Side-chain replacements in a nanobody against a DUF7668 protein

The target is a DUF7668 domain-containing protein from Sphingomonadaceae, possibly a single domain of it: MNAPFPILKDDEREHPVPFLWRSKLRDIAEALKDGNFNLLGLADVEPQDDDAAAAVARNIKGYGFTLTSLPDESWETSVCQWQIEYWEVMVDLFTVEEGYSDLVLHVHVFERDGGFNFKVHYVYVP

The starting nanobody, numbered sequentially along its chain as the target is: QVQLVESGGGLVQAEGSLRLSCLVSGDISGVKTMGWYRQAPGKQREFVARIRFDGTIRYADSVRGRFTISKDNSKKTLYLQMGSLQPEDTAVYYCRLLLDQAYWGQGTQVTVSS

Predicted complex (target, then binder):
Amino acid sequence: MNAPFPILKDDEREHPVPFLWRSKLRDIAEALKDGNFNLLGLADVEPQDDDAAAAVARNIKGYGFTLTSLPDESWETSVCQWQIEYWEVMVDLFTVEEGYSDLVLHVHVFERDGGFNFKVHYVYVP
Amino acid sequence: QVQLVESGGGLVQAEGSLRLSCLVSGDISGVKTMGWYRQAPGKQREFVARIRFDGTIRYADSVRGRFTISKDNSKKTLYLQMGSLQPEDTAVYYCRLLLDQAYWGQGTQVTVSS
């Protein structure tokens, strides 16, 4: 198989982010970079209500640096893990000032009708 | 509240060494990271080094192998040992502490002459 980073239902350990999900996760990171905290206009991504969007915006502003588009280097440290009914995905975000930042994009991924839906759980420093 | 005071900057010749200190006061329960950043005239502030609460350390590529970040929790002090200094390291160096938001010191000037 020439498709590394498969989707695995293994609740015992973390795995690299599946290749199939990386484009959508990059779109979410780009939306956050551009100030689209409600995540509007992203297919297969659950929009955030105003309270959730405000909380994410406050955490990013309080962190105090400028997000960049998500580079391929992020996948070297980003992980996912099966939680029985969904996957937890942790994506390391990047900033202009730092490169690798301490900010993590925490996403839940659900199987839905032969595809996947993405829901931002939080953006924070662990 | 939380205050950060940097010291240890100054003028040093190329290939020289300098040690920066950042004295932290106030309640820092729940601190997530402590780090050093720098800003040269006309440039954006940039990352130098940081320690996470779990002890994980990271350096900017430009300083890796030359700078060492450390902390002394009993003295509430963050350090940056800078070696093999080059003129490109000339900048104001800032201490940063992340709690609920970022807190910054006033900065200390480091000038590296040829």

All structures and binding effects described here are computed predictions, not laboratory results.

The first trial makes the replacement K32R in CDR1 of the starting design, our initial incumbent. The binder's K32 lies against target V125 and hydrogen-bonds to its backbone. Predicted affinity decreases sharply. Arginine still rests on V125 but loses the hydrogen bond, which suggests that positive charge cannot substitute for the geometry of lysine's amino group.

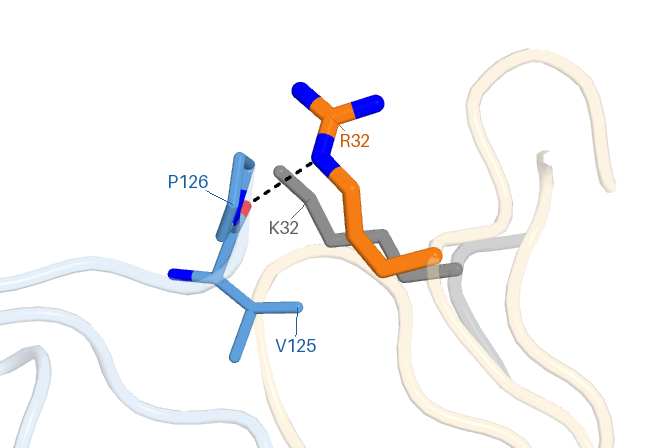
K32R beside target V125 and P126, with the old side chain gray, the new one orange and target residues blue. The close-ups each come from a single predicted structure, whose polar contacts are dashed; some don't hold up in repeat predictions, and the text doesn't count them.

Trial 2 is R50Y, in CDR2. The binder's R50 forms salt bridges with target E98 and D102, presses against D102, and hydrogen-bonds to the backbone of target Y100. The result is a large decrease in predicted affinity. No reliable bound structure emerges, probably because a neutral ring cannot pair with two carboxylates as arginine does.

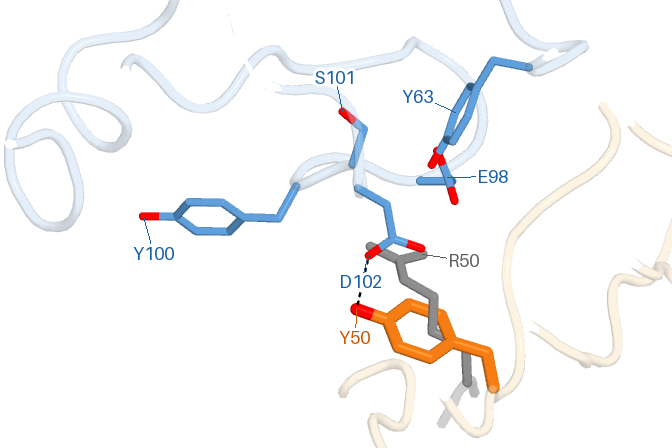
R50Y with target Y63, E98, Y100, S101 and D102.

Trial 3, R50S, puts a small polar residue in place of the same arginine that links target E98, Y100 and D102. Predicted affinity again decreases steeply, and the binding mode becomes uncertain. Serine can form hydrogen bonds, but it likely lacks both the reach and the charge this acidic patch calls for.

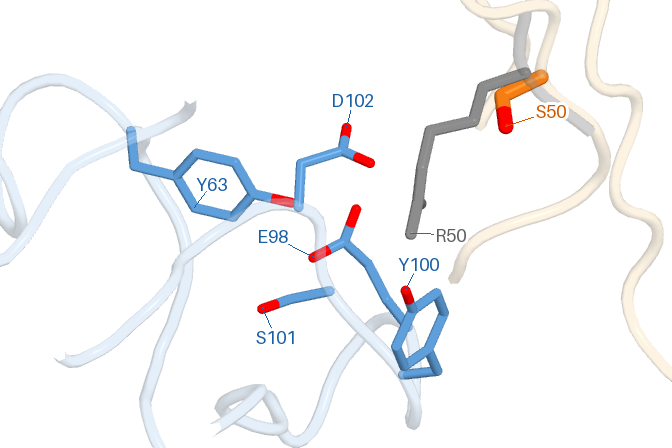
R50S near target Y63, E98, Y100, S101 and D102.

Trial 4 moves to CDR3 with R96K. The binder's R96 hydrogen-bonds to the backbone of target Y63 and lies against target F65. Predicted affinity decreases greatly, leaving no trustworthy model of the complex. Since lysine keeps the charge, the likely requirement is arginine's longer reach and flat guanidinium group, which can donate hydrogen bonds while resting on a ring.

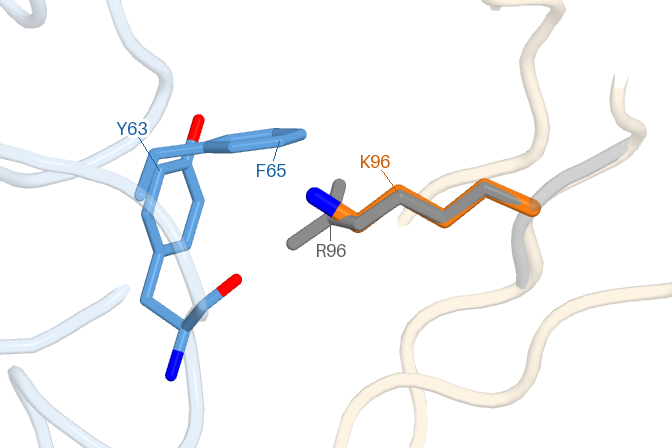
R96K overlaid on the earlier design's pose, with target Y63 and F65.

In trial 5, K32Y exchanges the lysine bonded to the backbone of target V125 for an aromatic residue. A large decrease in predicted affinity follows. The nanobody cannot be placed with confidence, and a plausible reason is that the rigid ring cannot bring its hydroxyl to where lysine's tip sat.

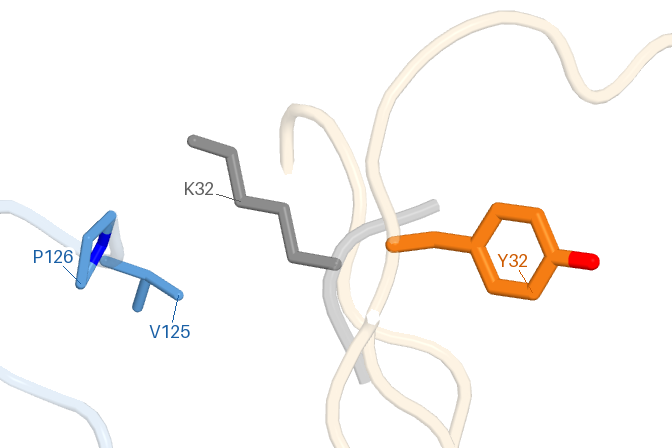
K32Y next to target V125 and P126.

Trial 6, K32G, removes the side chain that touches and bonds to target V125. Here too predicted affinity decreases heavily, with no dependable bound structure. Glycine has nothing with which to make either contact, so simply clearing space does not appear to help.

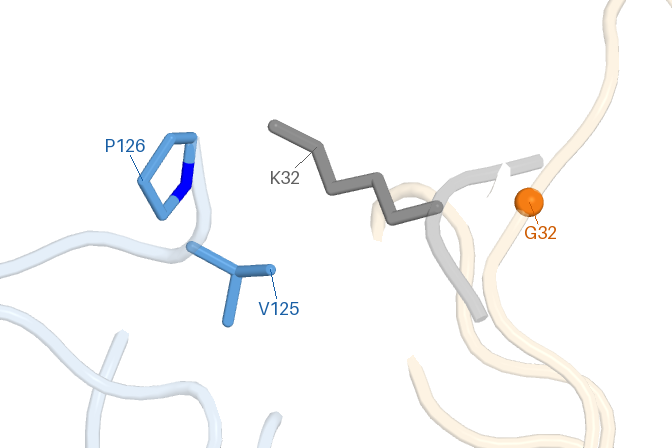
K32G superimposed on the earlier design's pose, with target V125 and P126.

Trial 7 is L98Y in CDR3, where the binder's leucine sits against target Y63 and V125. Predicted affinity increases, and this variant becomes the incumbent. Tyrosine touches the same two residues, so the gain probably comes from a better fit, with a broad ring covering their aromatic and aliphatic surfaces more fully.

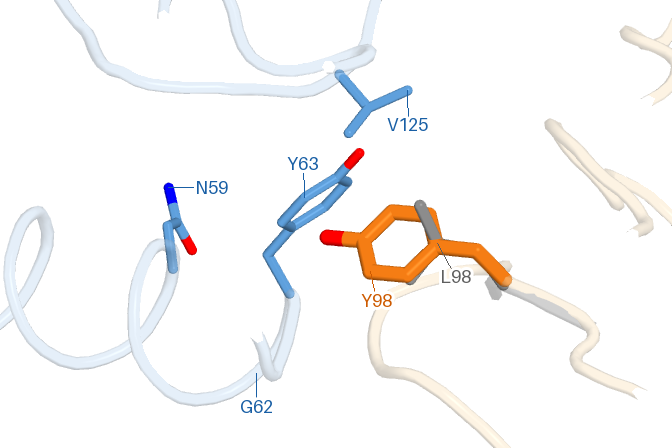
L98Y among target N59, G62, Y63 and V125.

Trial 8 applies Y98E to the new incumbent, replacing the binder's ring that contacts target Y63 and V125. Predicted affinity decreases drastically, and the modelled complex is no longer reliable. Glutamate offers little nonpolar surface, and burying its charge against these residues would likely be costly.

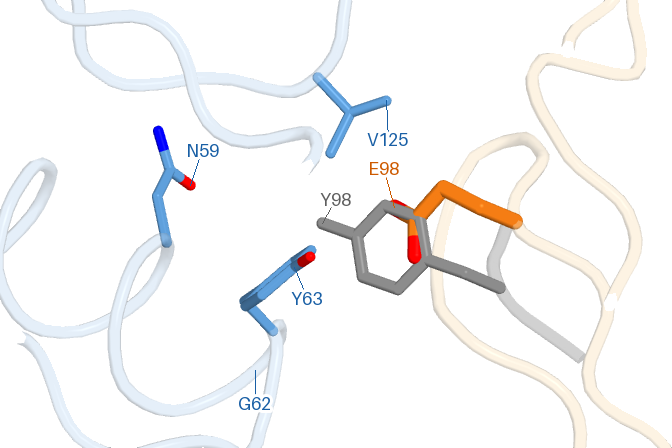
The binder's Y98E with target N59, G62, Y63 and V125.

Trial 9, Y98F, takes only the hydroxyl from the tyrosine lying against target Y63 and V125. Predicted affinity is essentially unchanged, so the incumbent keeps tyrosine. Phenylalanine preserves both contacts, which points to the ring as the useful part.

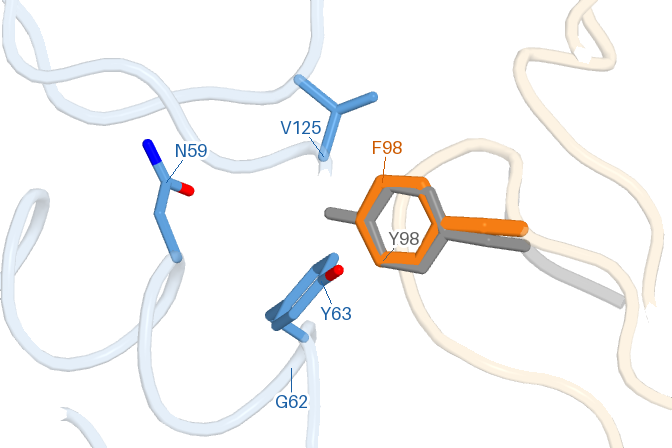
Y98F beside target N59, G62, Y63 and V125.

Trial 10 repeats R50Y, now alongside the binder's Y98. In this incumbent, R50 pairs with target E98 and D102, bonds to the Y100 backbone and touches S101 and D102. Predicted affinity decreases sharply. The new tyrosine only grazes D102, and the binder's T33 stops packing against that residue. The binder's R58 gains a hydrogen bond to the backbone of target E98, but this seems poor compensation for two salt bridges.

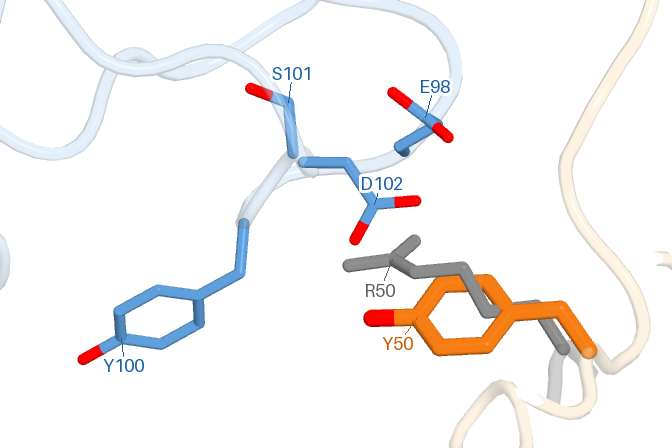
R50Y with target E98, Y100, S101 and D102.

Trial 11, R52D, reverses the charge of a CDR2 residue that forms its own salt bridge with target D102. The decrease in predicted affinity is large. The new aspartate sits close to D102, so an attraction has probably become a repulsion.

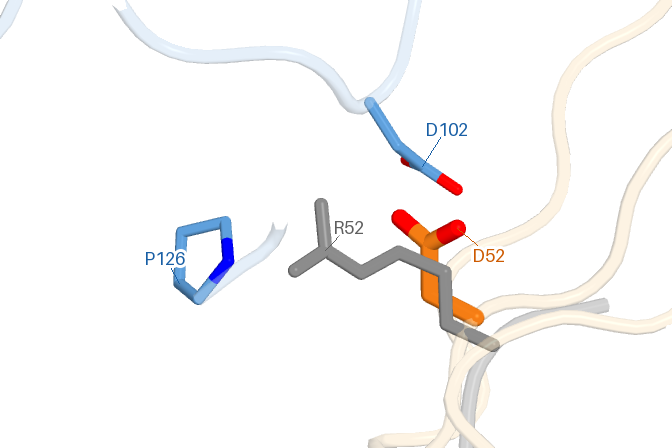
R52D near target D102 and P126.

Trial 12 is R52S, which gives the same partner of target D102 a short, neutral side chain. Predicted affinity holds about level, and the incumbent retains arginine. Serine hydrogen-bonds to D102, while the binder's neighboring F53 settles against target P126. The salt bridge therefore looks replaceable, and the trouble with aspartate was more likely its negative charge.

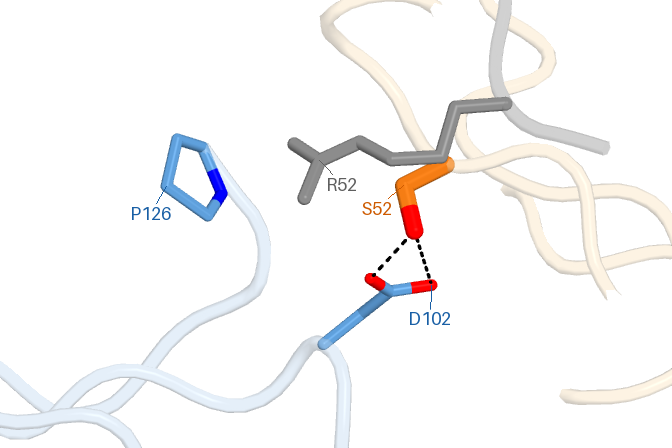
R52S beside target D102 and P126.

In trial 13, Q101S shortens a binder residue in CDR3 that rests on target G62. There is no appreciable change in predicted affinity, and the replacement is not kept. Serine still touches G62, suggesting that the outer part of the glutamine adds little.

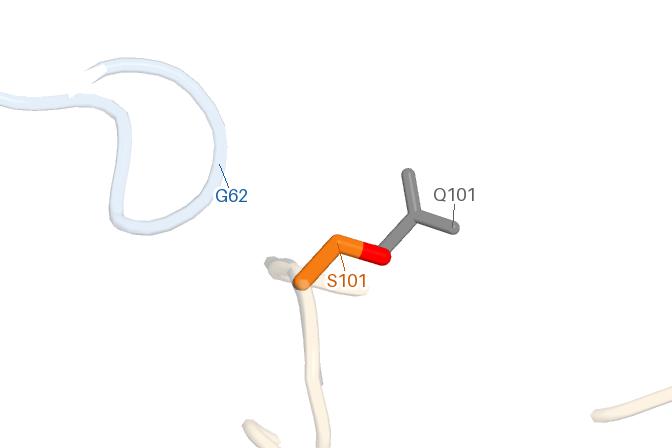
The binder's Q101S next to target G62.

Trial 14 is R58N, in CDR2. The binder's R58 hydrogen-bonded to the backbone of target Y100 in the starting design, but in the incumbent it only leans on that residue. Predicted affinity increases, and the new incumbent carries L98Y/R58N. Asparagine makes no lasting contact with the target, so the contacts do not explain the gain.

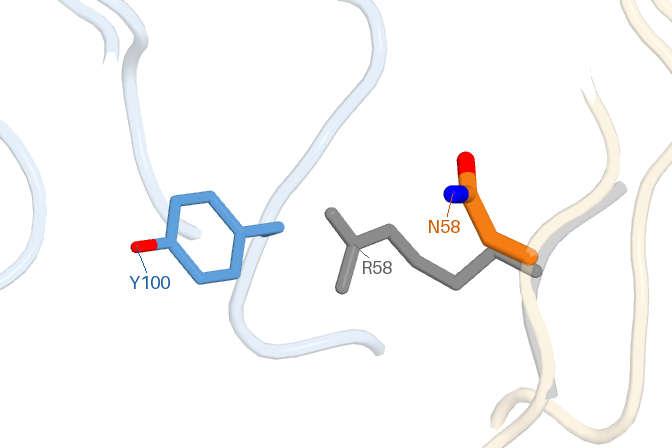
R58N with target Y100.

Trial 15, R96F, puts an aromatic ring in place of the binder's arginine that bonds to the backbone of target Y63 and lies on F65. Predicted affinity decreases steeply, and no convincing bound arrangement is found. Phenylalanine might suit F65, but it cannot donate the hydrogen bond. Taken with the lysine result, this implies that the site needs arginine's combination of shape and polarity.

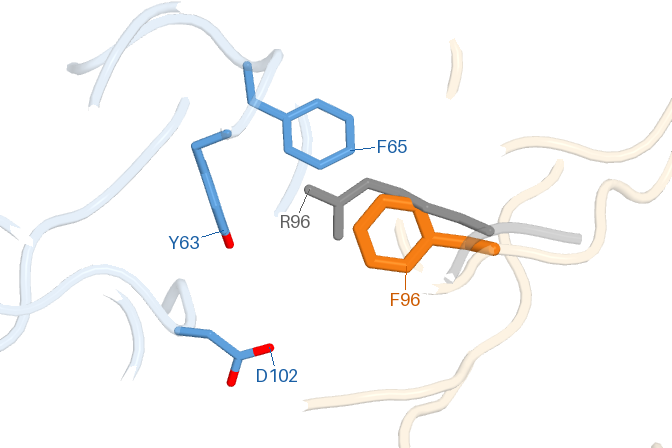
R96F with target Y63, F65 and D102.

Trial 16 makes the replacement F53L in CDR2, where the binder's phenylalanine only brushes target P126. Predicted affinity stays much the same, and so the incumbent stands. Leucine has no consistent contact with the target, which fits a position at the rim that contributes little.

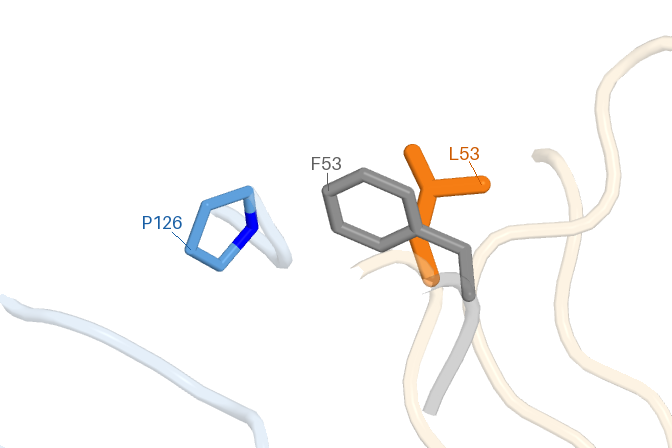
F53L near target P126.

Trial 17 returns to R50S, this time in the L98Y/R58N incumbent, where R50 still ties together target E98, D102 and the Y100 backbone. Once more predicted affinity decreases greatly, and the binding mode is unresolved. The gains at other positions apparently cannot make up for the loss of this network.

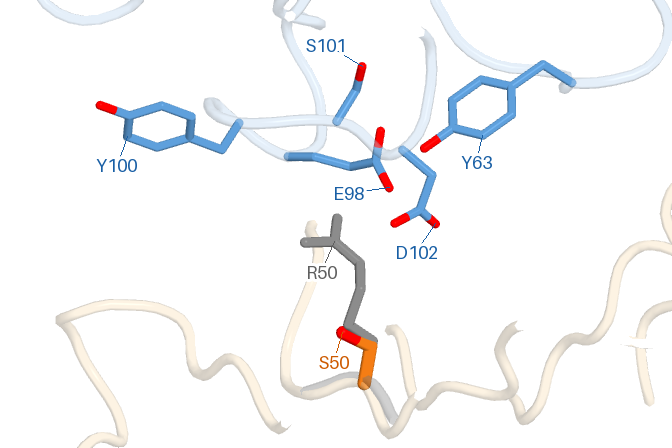
R50S laid onto the earlier design's pose, with target Y63, E98, Y100, S101 and D102.

Trial 18, K32L, offers a purely nonpolar side chain where the binder's lysine touches target V125 and bonds to its backbone. Predicted affinity decreases clearly, though less than with the earlier replacements here, which were made in the starting design. Leucine keeps the packing and loses the hydrogen bond, supporting the inference that this bond matters. Arginine did the same, so the contacts do not account for the milder penalty.

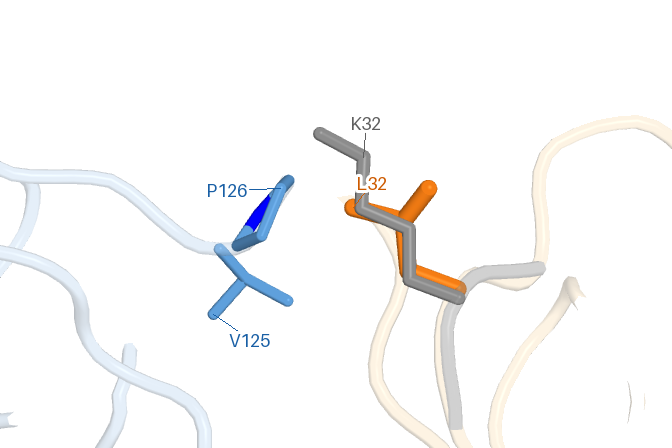
K32L beside target V125 and P126.

Trial 19 is Y98V, which swaps the binder's ring against target Y63 and V125 for a small branched side chain. The outcome is a large decrease in predicted affinity. Valine reaches V125 but not Y63, although the binder's R96 now packs against the latter. Nonpolar character alone seems insufficient without the size to span both residues.

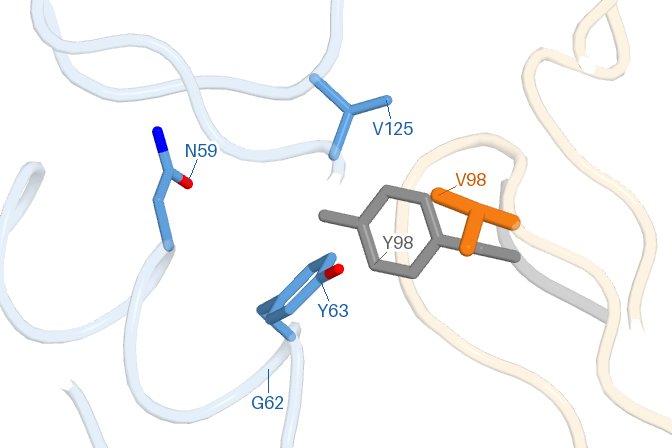
Y98V among target N59, G62, Y63 and V125.

The best design overall is L98Y/R58N, which has higher predicted affinity than the start and a confidently modelled interface: QVQLVESGGGLVQAEGSLRLSCLVSGDISGVKTMGWYRQAPGKQREFVARIRFDGTINYADSVRGRFTISKDNSKKTLYLQMGSLQPEDTAVYYCRLYLDQAYWGQGTQVTVSS

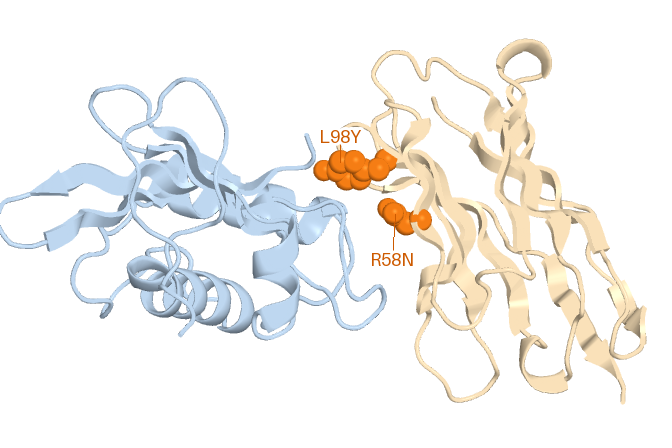
The whole final complex, with the target pale blue, the binder pale orange and side chains that differ from the start as orange spheres.

Against this target, the predictions favor three basic residues in the binder, each with its own job. R50 bridges target E98 and D102 and bonds to the Y100 backbone. R96 bonds to the backbone of target Y63 while lying on F65, and K32 bonds to the backbone of target V125. Every replacement tried at these positions lowers predicted affinity, even the exchanges between lysine and arginine. Binder position 98 is best filled by an aromatic ring, tyrosine or phenylalanine, that spans target Y63 and V125.

Other binder contacts complete the modelled interface, though no trial tests them. Framework Y37 and W104 lie on target F65, Y37 and F47 meet target E98, and T33 bonds to target D102. The backbones of the binder's F47 and A102 pair with those of target E97 and G62, respectively.

There is more freedom elsewhere in the binder. Position 52 accepts arginine or serine as a partner for target D102, positions 53 and 101 tolerate the smaller residues tried, and position 58 does better with asparagine than arginine. The predictions argue against a negative charge beside target D102, a small or acidic side chain at binder position 98, and any loss of K32, R50 or R96.